# Reading a nanobody interface on glutathione S-transferase

A tryptophan on one of the target's helices is the landmark of this site, with a phenylalanine one turn along. The target is a glutathione S-transferase from Pseudomonadota, and the binder is a 115-residue nanobody.

Target sequence: MADITLYHASPSRSSVTLWMLEELGVPYDIKLLKLSEGDQLKPDYLAINPMGKVPAIKHNDVVITESAAICTYLADAFPEKKLNVPLGDARRGPYLKWLFFGPGCFEPAVIDRAAPRKEEARRAMLGYGDFDTVMNVVAKAVEKGPWILGEQFTAADVVIGSNVRWGTIFKLVPERPEFAAYSARIAARPAAQRAEAKDNELKDK

Starting nanobody: QVQLQESGGGLVQPGGSLRLSCAASGSISSFLAMGWYRQPPGKQREWVATIWASGETKYADSVKGRFAISRDNAKNTVYLQMNDLKPEDTAVYYCNAPSWGSASWGQGTQVTVSS

Predicted complex (target, then binder):
């Protein structure tokens, strides 16, 4: 029994956490939820995550939810794996910014672009501002490569990289050379390939 | 998870037309996008067309002007109208309804363009 359990639905948003665990290379167990059967809304899972969503992890007796928070926690919990930017490092601020940018700006901007609200929300009312600005900010950040903070691959790349790769594959984001290049670099990572293979094995169970 | 079933494939002569259907077991109005992909014999799966929840459409260069993607939310169905078919359009066609963080594939429907 590993010290880490991932509460996972295959495939779903929890696939980002699965990839994070493969990048870390630490032992973990999977507790599979069937979203089609409402497992995420049953009392035993709601006791773990009252939002009724995946992912969640349990590390020893500590439960962590929110995909980006989980990635941040895991990177800091295993600093020898060098997927974090530690306290005191000048890059810690930008690193945290990207971890929050994924769920706070990128995902909402993509959702609103692909599924517009009935009434258009003003830029000033939306925390992310507008879709084009979000895309330009990320494109600029990844254009020089290889990773969003530079030479070191971090949990920020797991969060933002999953957003960009996903958006690129499914045509939910602009077709930009820098997105295509970044997505391809992510797809070439052995850990990303292992996570995808594991999702493929689990999706029918 | 919403299940998808492709239909409408078959054998057609070059220059002919087919209309593919992708029937969903539940509401498609909640998907950010729905799309068609194809896998030609001995090749990797490639993107064909996407329709966003907004109704905006996008097409691969190889099919632009010949194929039209549409949807009917009341019938929970996405369509691919394929006109002026060419032998290189021969493939198994898959529909997809990507949700954030995941994707779901149907079983596919065979389209064969042959004289």
């Amino acid at each position: 029994m590993a010290d880490i359990t991932l509460y996972h639905a295959s495939p779903s948003r929890s696939s980002v956490t699965l990839w994070m665990l493969e990048e870390l290379g630490v032992p973990y167990d999977i507790k599979l939820l069937k979203l089609s059967e409402g497992d995420q809304l049953k009392p035993d899972y709601l006791a773990i995550n009252p939002m009724g969503k995946v992912p969640a992890i349990k590390h020893n007796d500590v439960v962590i939810t929110e995909s980006a928070a989980i990635c941040t926690y895991l990177a800091d919990a295993f600093p020898e794996k060098k997927l974090n930017v530690p306290l005191g490092d000048a890059r810690r601020g930008p690193y945290l910014k990207w971890l929050f940018f994924g769920p706070g700006c990128f995902e909402p901007a993509v959702i609103d672009r692909a599924a517009p609200r009935k009434e258009e929300a003003r830029r000033a009312m939306l925390g992310y501002g507008d879709f084009d600005t979000v895309m330009n900010v990320v494109a600029k950040a990844v254009e020089k490569g290889p990773w969003i903070l530079g030479e070191q691959f971090t949990a920020a790349d797991v969060v933002i990289g999953s957003n960009v790769r996903w958006g690129t594959i499914f045509k939910l984001v602009p077709e930009r050379p820098e997105f295509a290049a970044y997505s391809a670099r992510i797809a070439a990572r052995p850990a990303a390939q292992r996570a995808e293979a594991k999702d493929n094995e689990l999706k029918d169970k | 998870q919403v299940q998808l079933q492709e239909s409408g494939g078959g054998l057609v002569q070059p220059g002919g037309s087919l209309r593919l259907s992708c029937a969903a077991s539940g509401s498609i109005s909640s998907f950010l996008a729905m799309g068609w992909y194809r896998q030609p014999p001995g090749k990797q799966r490639e993107w064909v067309a996407t329709i966003w929840a907004s109704g905006e459409t996008k097409y691969a260069d190889s099919v632009k002007g010949r194929f039209a993607i549409s949807r009917d939310n009341a019938k929970n169905t996405v369509y691919l109208q394929m006109n002026d078919l060419k032998p290189e359009d021969t493939a198994v066609y898959y529909c997809n309804a990507p949700s954030w963080g995941s994707a779901s594939w149907g079983q596919g429907t065979q389209v064969t363009v042959s004289s």

Every structure and every effect on binding described here is computed, with nothing measured. Numbering runs sequentially along each chain and follows no antibody scheme.

The landmark pair is the target's W166 and F170. The binder's CDR3 lies against them, while its CDR2 meets the target's R113 to P116. Each mutant is compared with the template, the best design so far, which begins as the starting nanobody.

## W52→I and A103→L

Does the mutant with W52→I in CDR2 and A103→L in CDR3 show enhanced affinity over the template?

Result: Yes, predicted affinity is enhanced, and this mutant becomes the template.

Binder W52 rests on target R113, A114 and L172 and hydrogen-bonds to the K171 backbone, whereas isoleucine only grazes A114 and L172. Binder A103 meets only target F170, but leucine also reaches R165, I169 and E196.

Elsewhere, binder K58 takes up a hydrogen bond to the target's K171 backbone, Q1 gains one to the S10 backbone, and W100 gains one to N163. Binder E56 loses its salt bridge with target R113. Extra hydrophobic coverage may help, but neither edit can be credited alone.

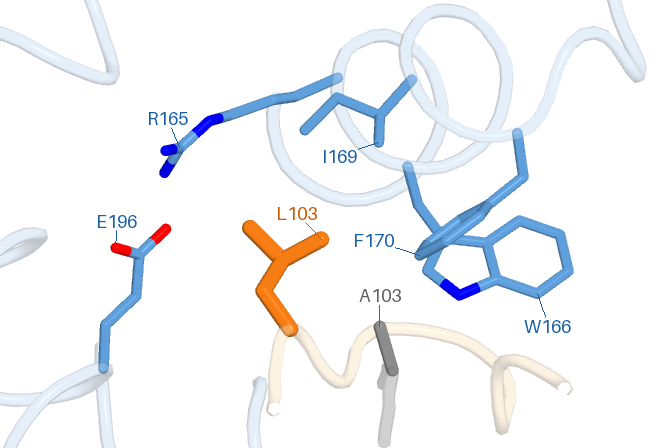
A103→L near target R165, W166, I169, F170 and E196, with the old binder laid onto the new pose, the old side chain gray, the new one orange and target residues blue. Only one of the repeated predictions is pictured each time, with dashes for its possible hydrogen bonds; some don't hold up in repeat predictions, and the text doesn't count them.

## L32→Q

Is L32→Q, in CDR1, likely to be harmful to binding?

Result: Yes, it is predicted to be harmful, so leucine stays.

Leucine sits against target I111 and A114. Glutamine merely brushes these and A115, and binder K58 loses its hydrogen bond. A polar amide is probably a poor partner for this nonpolar patch.

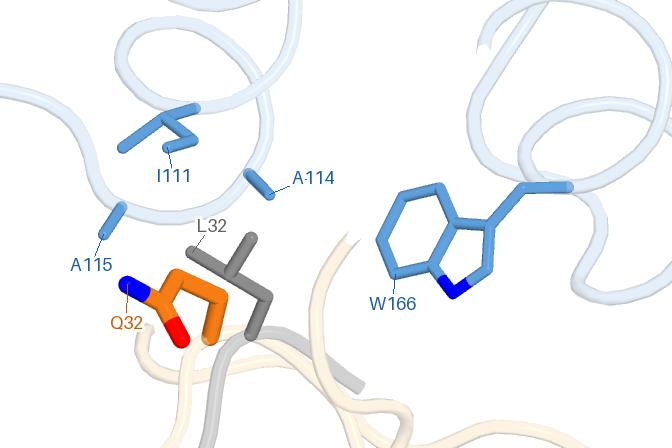
L32→Q beside target I111, A114, A115 and W166.

## P98→V

True or false: P98→V, in CDR3, strengthens binding to the target.

Result: True, modelled binding improves, and V98 joins the template.

Both residues lie on target W166 and F170, so the differences appear elsewhere. Binder L32, T50 and I52 settle against target L172, K171 and A114, respectively. Binder A33 leaves target L172, Y37 leaves F170, and Q1 loses its hydrogen bond. Proline's ring restricts the backbone, so valine may let the loop seat better while staying hydrophobic.

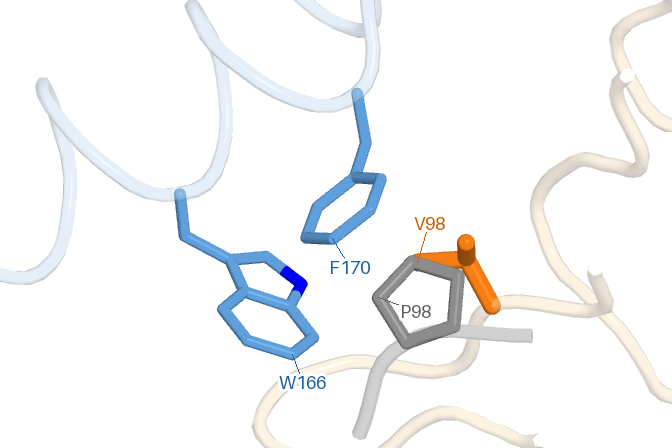
P98→V against target W166 and F170.

## K58→N

Hypothetically, would K58→N, in CDR2, make this nanobody worse or better at binding?

Result: Much worse, by prediction. Lysine is kept.

Lysine donates a hydrogen bond to the target's K171 backbone. Asparagine is shorter and uncharged, and may be unable to reach that far. The mutant has no reliable modelled position on the target, so its contacts cannot be examined.

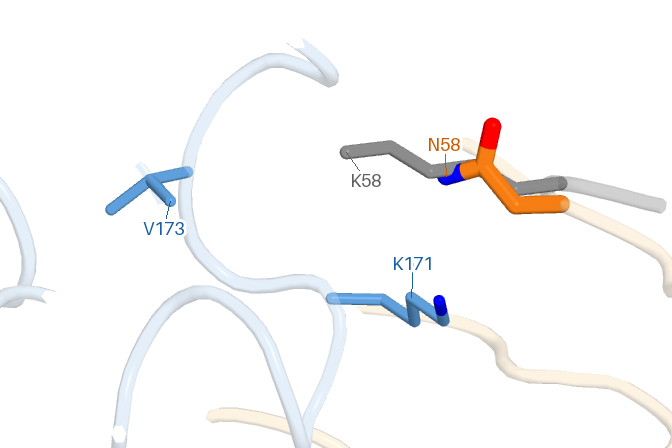
K58→N near target K171 and V173.

## W100→H and S102→Y

Is the CDR3 pair W100→H and S102→Y positive, negative or null for affinity?

Result: Strongly negative, most likely. Neither edit is kept.

Binder W100 nestles among target R13, F106, E107, V110, I111, N163, W166 and L172, and hydrogen-bonds to E107. Binder S102 just skims target P11, S12 and W166. With both replaced, no dependable complex emerges. Histidine may underfill the pocket, or tyrosine may crowd its edge, and this mutant cannot tell us which.

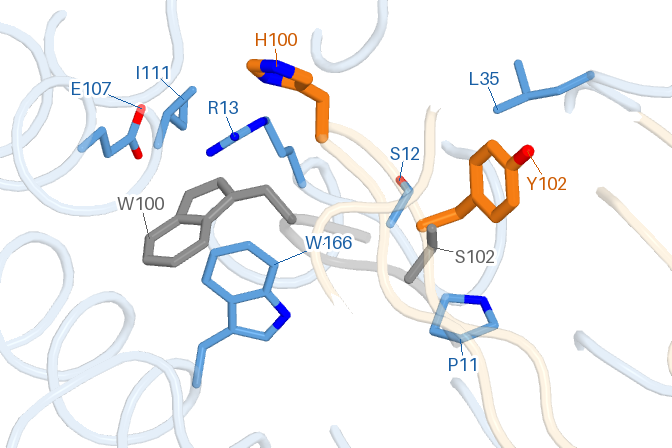
W100→H and S102→Y among target P11, S12, R13, L35, E107, I111 and W166.

## K58→P and W100→Y

Does combining K58→P in CDR2 with W100→Y in CDR3 enhance affinity?

Result: No, predicted affinity is greatly diminished, and the template stands.

Proline cannot supply lysine's hydrogen bond to the target's K171 backbone, and tyrosine offers the pocket a smaller ring than tryptophan. The mutant finds no convincing placement, and either edit, or both, could be responsible.

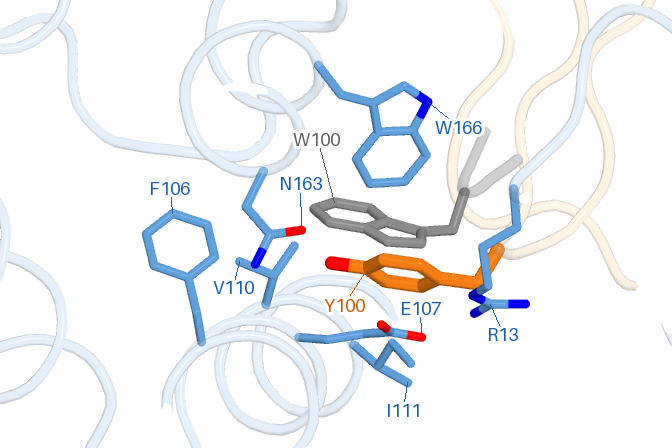
W100→Y among target R13, F106, E107, V110, I111, N163 and W166.

## L32→F

Is L32→F, in CDR1, likely to harm binding?

Result: Yes, it is expected to do severe harm. Leucine remains.

Leucine now fits against target I111, A114 and L172, while phenylalanine leaves the binding position uncertain. Its rigid ring may be too bulky. Taken with the glutamine mutant, this suggests that the patch selects for shape as well as nonpolar character.

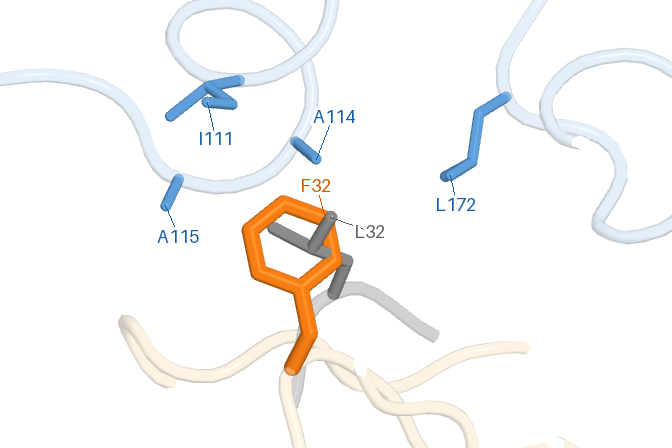
L32→F beside target I111, A114, A115 and L172.

## A53→F

True or false: A53→F, in CDR2, tightens binding.

Result: False; computed binding gets much weaker, so alanine stays.

Alanine touches target A115, and phenylalanine touches both A114 and A115. That added contact does not explain the loss. Possibly a large ring is awkward where the binder's loop runs so close to the target.

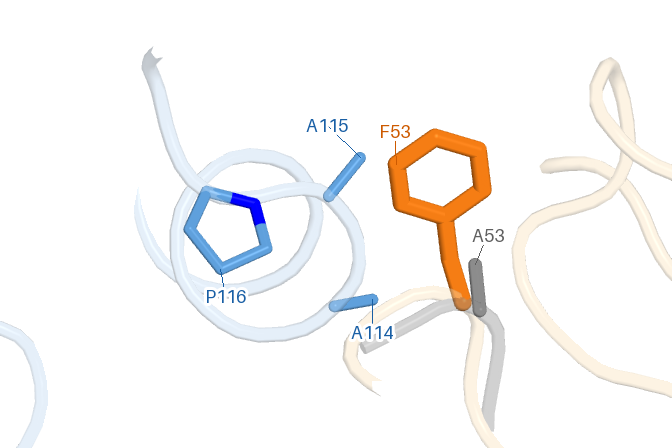
A53→F near target A114, A115 and P116.

## S102→R

Would S102→R, in CDR3, make the nanobody a worse binder or a better one?

Result: Worse, as modelled. The template keeps serine.

Serine lightly touches target P11, S12 and W166, while arginine leans on S12 and L35. It gains no salt bridge, so one plausible cost is bringing a long, charged side chain to the surface without a partner.

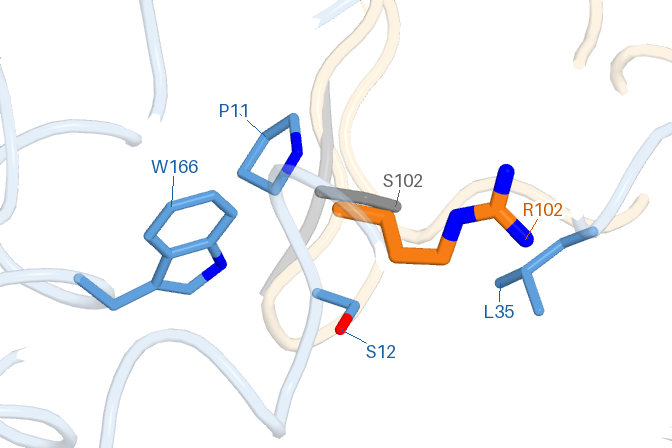
S102→R near target P11, S12, L35 and W166.

## E56→A and V98→I

How should E56→A in CDR2, together with V98→I in CDR3, rate for affinity: positive, negative or null?

Result: Sharply negative, most likely. Both edits are dropped.

Binder E56 has no steady contact in the template, while V98 rests on target W166 and F170. The mutant cannot be placed with confidence. Isoleucine's extra carbon might overfill a close fit, but losing glutamate's charge near the positive target R113 could also matter.

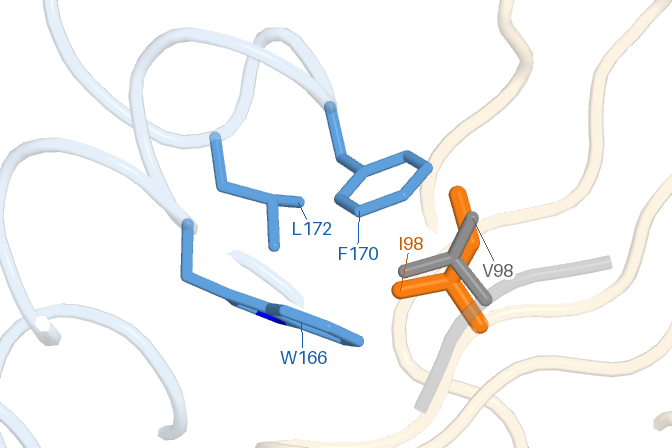
V98→I beside target W166, F170 and L172.

## I52→L

Does the I52→L mutant, altered in CDR2, show enhanced affinity?

Result: Yes, computed affinity is enhanced, and L52 enters the template.

Both isomers contact target A114. Around them, binder Y37 gains a hydrogen bond to the target's I169 backbone, and binder A53 forms a backbone-to-backbone bond with A114. Leucine branches farther from the main chain, which may let its neighbours approach more closely.

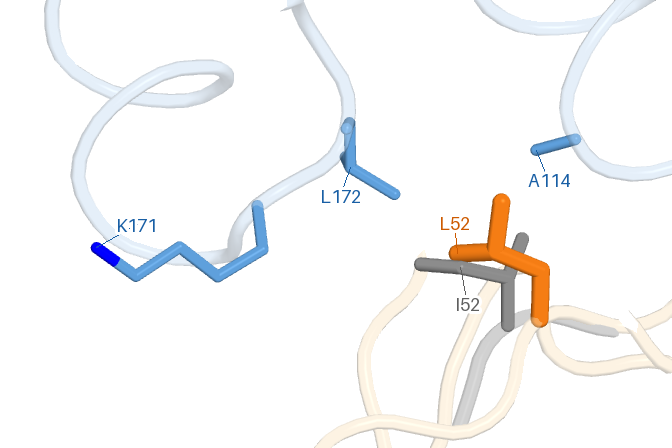
I52→L near target A114, K171 and L172.

## W100→Y

Is W100→Y on its own, in CDR3, likely to be harmful?

Result: Yes, predicted binding suffers, and tryptophan is retained.

Tyrosine still meets target R13, E107, I111 and W166, but gives up F106, V110, N163, L172 and the hydrogen bond to E107. Binder S99 loses its backbone hydrogen bond to target W166, and binder L103 slips off that ring. The pocket appears to need the breadth of tryptophan's fused rings.

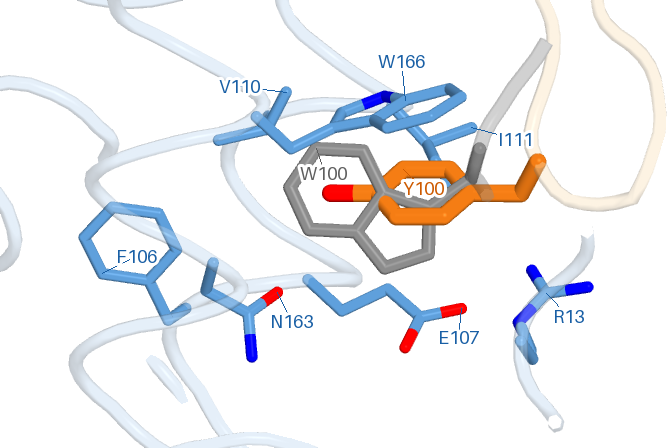
W100→Y within the site formed by target R13, F106, E107, V110, I111, N163 and W166.

## S54→K

True or false: S54→K, in CDR2, strengthens binding.

Result: False; binding is predicted to weaken. Serine stays.

Like serine, lysine contacts target P116 and makes a backbone-to-backbone hydrogen bond with A114. It also lies against target R113, bringing like charges together. Repulsion is a reasonable explanation.

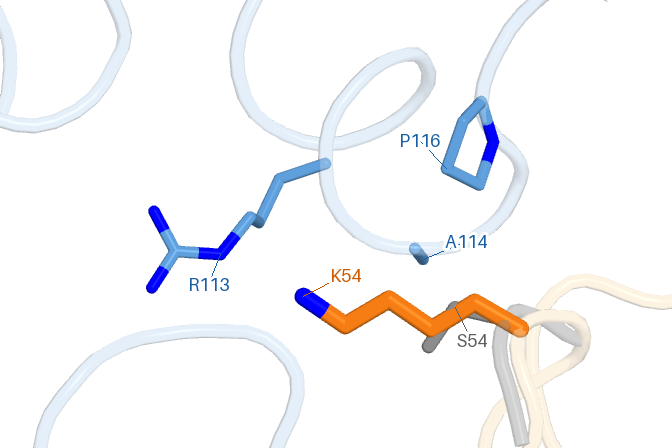
S54→K beside target R113, A114 and P116.

## S54→N

Would S54→N, at the same CDR2 position, make binding worse or better?

Result: Neither, by prediction, and the template is unchanged.

Asparagine keeps serine's contacts, presses on target A114 and adds a hydrogen bond to the R113 backbone. Meanwhile, binder Y37 loses its bond to target I169, so gain and loss may cancel. That a neutral residue is tolerated fits the idea that lysine's charge is the trouble.

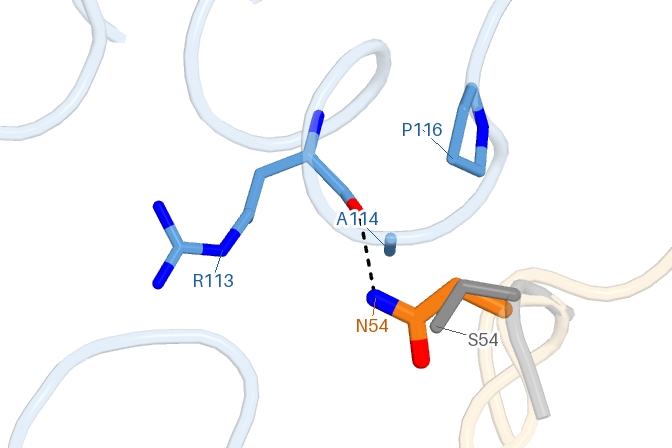
S54→N beside target R113, A114 and P116.

## L103→I

Is L103→I, in CDR3, positive, negative or null for affinity?

Result: Null, most likely. Leucine stays in the template.

Leucine lies on target W166 and F170, and isoleucine does the same. This part of the aromatic surface seems to accept either branching pattern.

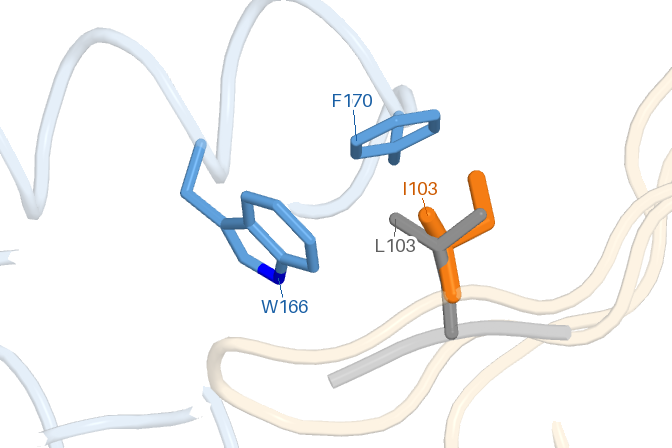
L103→I against target W166 and F170.

## V98→P

Does V98→P, which restores the original CDR3 proline, enhance affinity?

Result: No, modelled affinity is greatly diminished. Valine is kept.

Proline still covers target W166 and F170. Binder Y37 and N96 gain contact with target F170, and S99 with P11. However, binder L32 leaves target L172, T50 leaves K171, and W100 loses its hydrogen bond to E107. This partly reverses the shifts seen with P98→V, supporting the inference that position 98 sets how the wider interface seats.

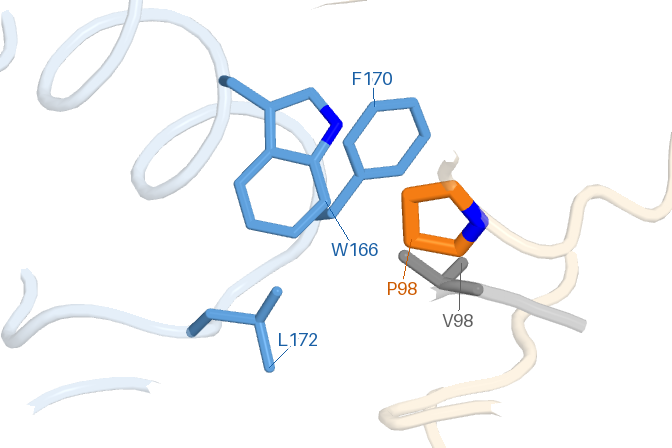
V98→P near target W166, F170 and L172.

## L52→R

Is L52→R, in CDR2, likely to hurt binding?

Result: Yes, the expected harm is large, so leucine remains.

In place of leucine's nonpolar contact with target A114, arginine puts a positive charge near target R113. It hydrogen-bonds to the target's K171 backbone, while binder K58 loses its own bond there. Charge repulsion and competition with K58 may both contribute.

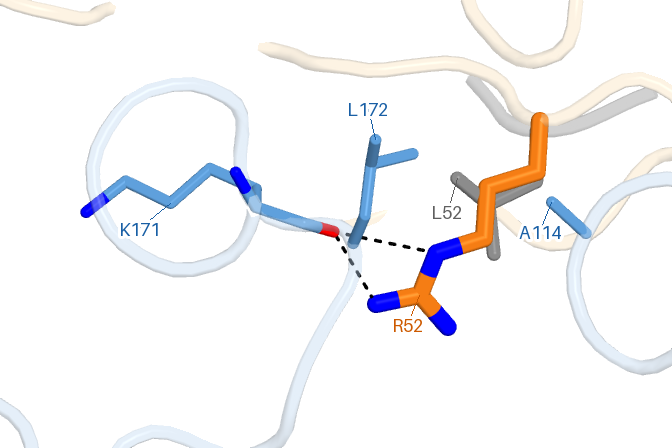
L52→R near target A114, K171 and L172.

## G101→T

True or false: G101→T, in CDR3, improves binding to the target.

Result: False; computed binding gets weaker, and glycine is kept.

Glycine makes a backbone-to-backbone hydrogen bond with target S12. Threonine bonds to the R13 backbone instead and leans on that residue, while binder W100 loses contact with it. A branched side chain probably shifts a turn that glycine accommodates easily.

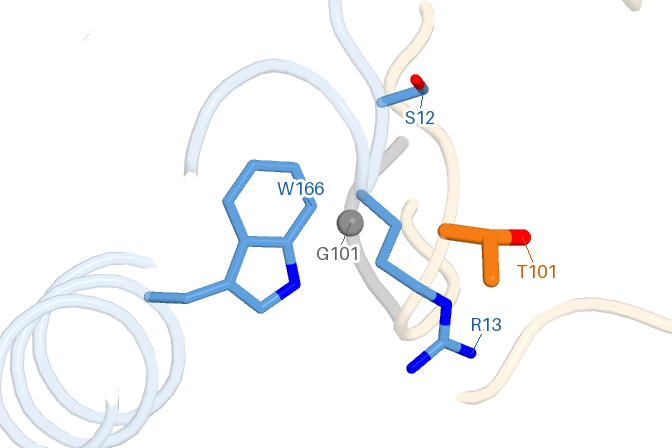
G101→T beside target S12, R13 and W166.

## What this target wants

The best design overall is the template reached with I52→L. It differs from the start by W52→L, P98→V and A103→L, and is predicted to bind far better, with a confidently modelled interface.

Final nanobody: QVQLQESGGGLVQPGGSLRLSCAASGSISSFLAMGWYRQPPGKQREWVATILASGETKYADSVKGRFAISRDNAKNTVYLQMNDLKPEDTAVYYCNAVSWGSLSWGQGTQVTVSS

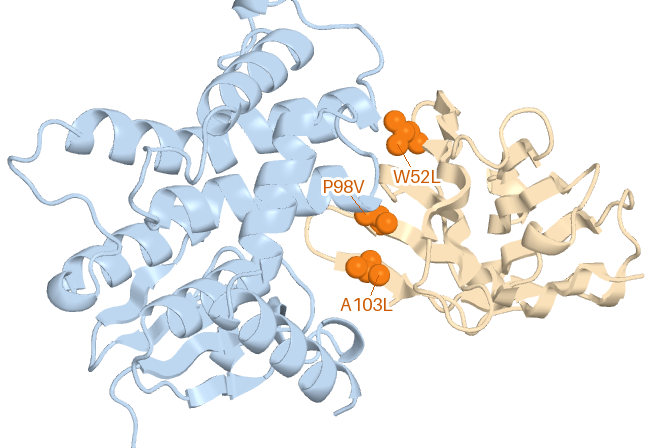
The whole final complex, with the target pale blue, the binder pale orange and the side chains that differ from the start as orange spheres.

In CDR3, the predictions favor tryptophan at binder position 100, filling the pocket between target E107, I111 and W166. Against target W166 and F170, they favor valine at binder 98 and either leucine or isoleucine at 103. Small residues, glycine at 101 and serine at 102, suit the approach to target P11 and S12.

Around target A114, they favor leucine at binder 32 and 52, alanine at 53, and neutral serine or asparagine at 54, with backbone hydrogen bonds joining CDR2 to the target. Lysine at binder 58 is preferred for reaching the target's K171 backbone.

The predictions argue against positive charge near target R113, aromatic bulk at binder 32 or 53, a polar amide at 32, proline at 98 and a smaller ring at 100. They favor side chains that fit while preserving their neighbours' contacts, since touching more of this target does not reliably improve modelled binding.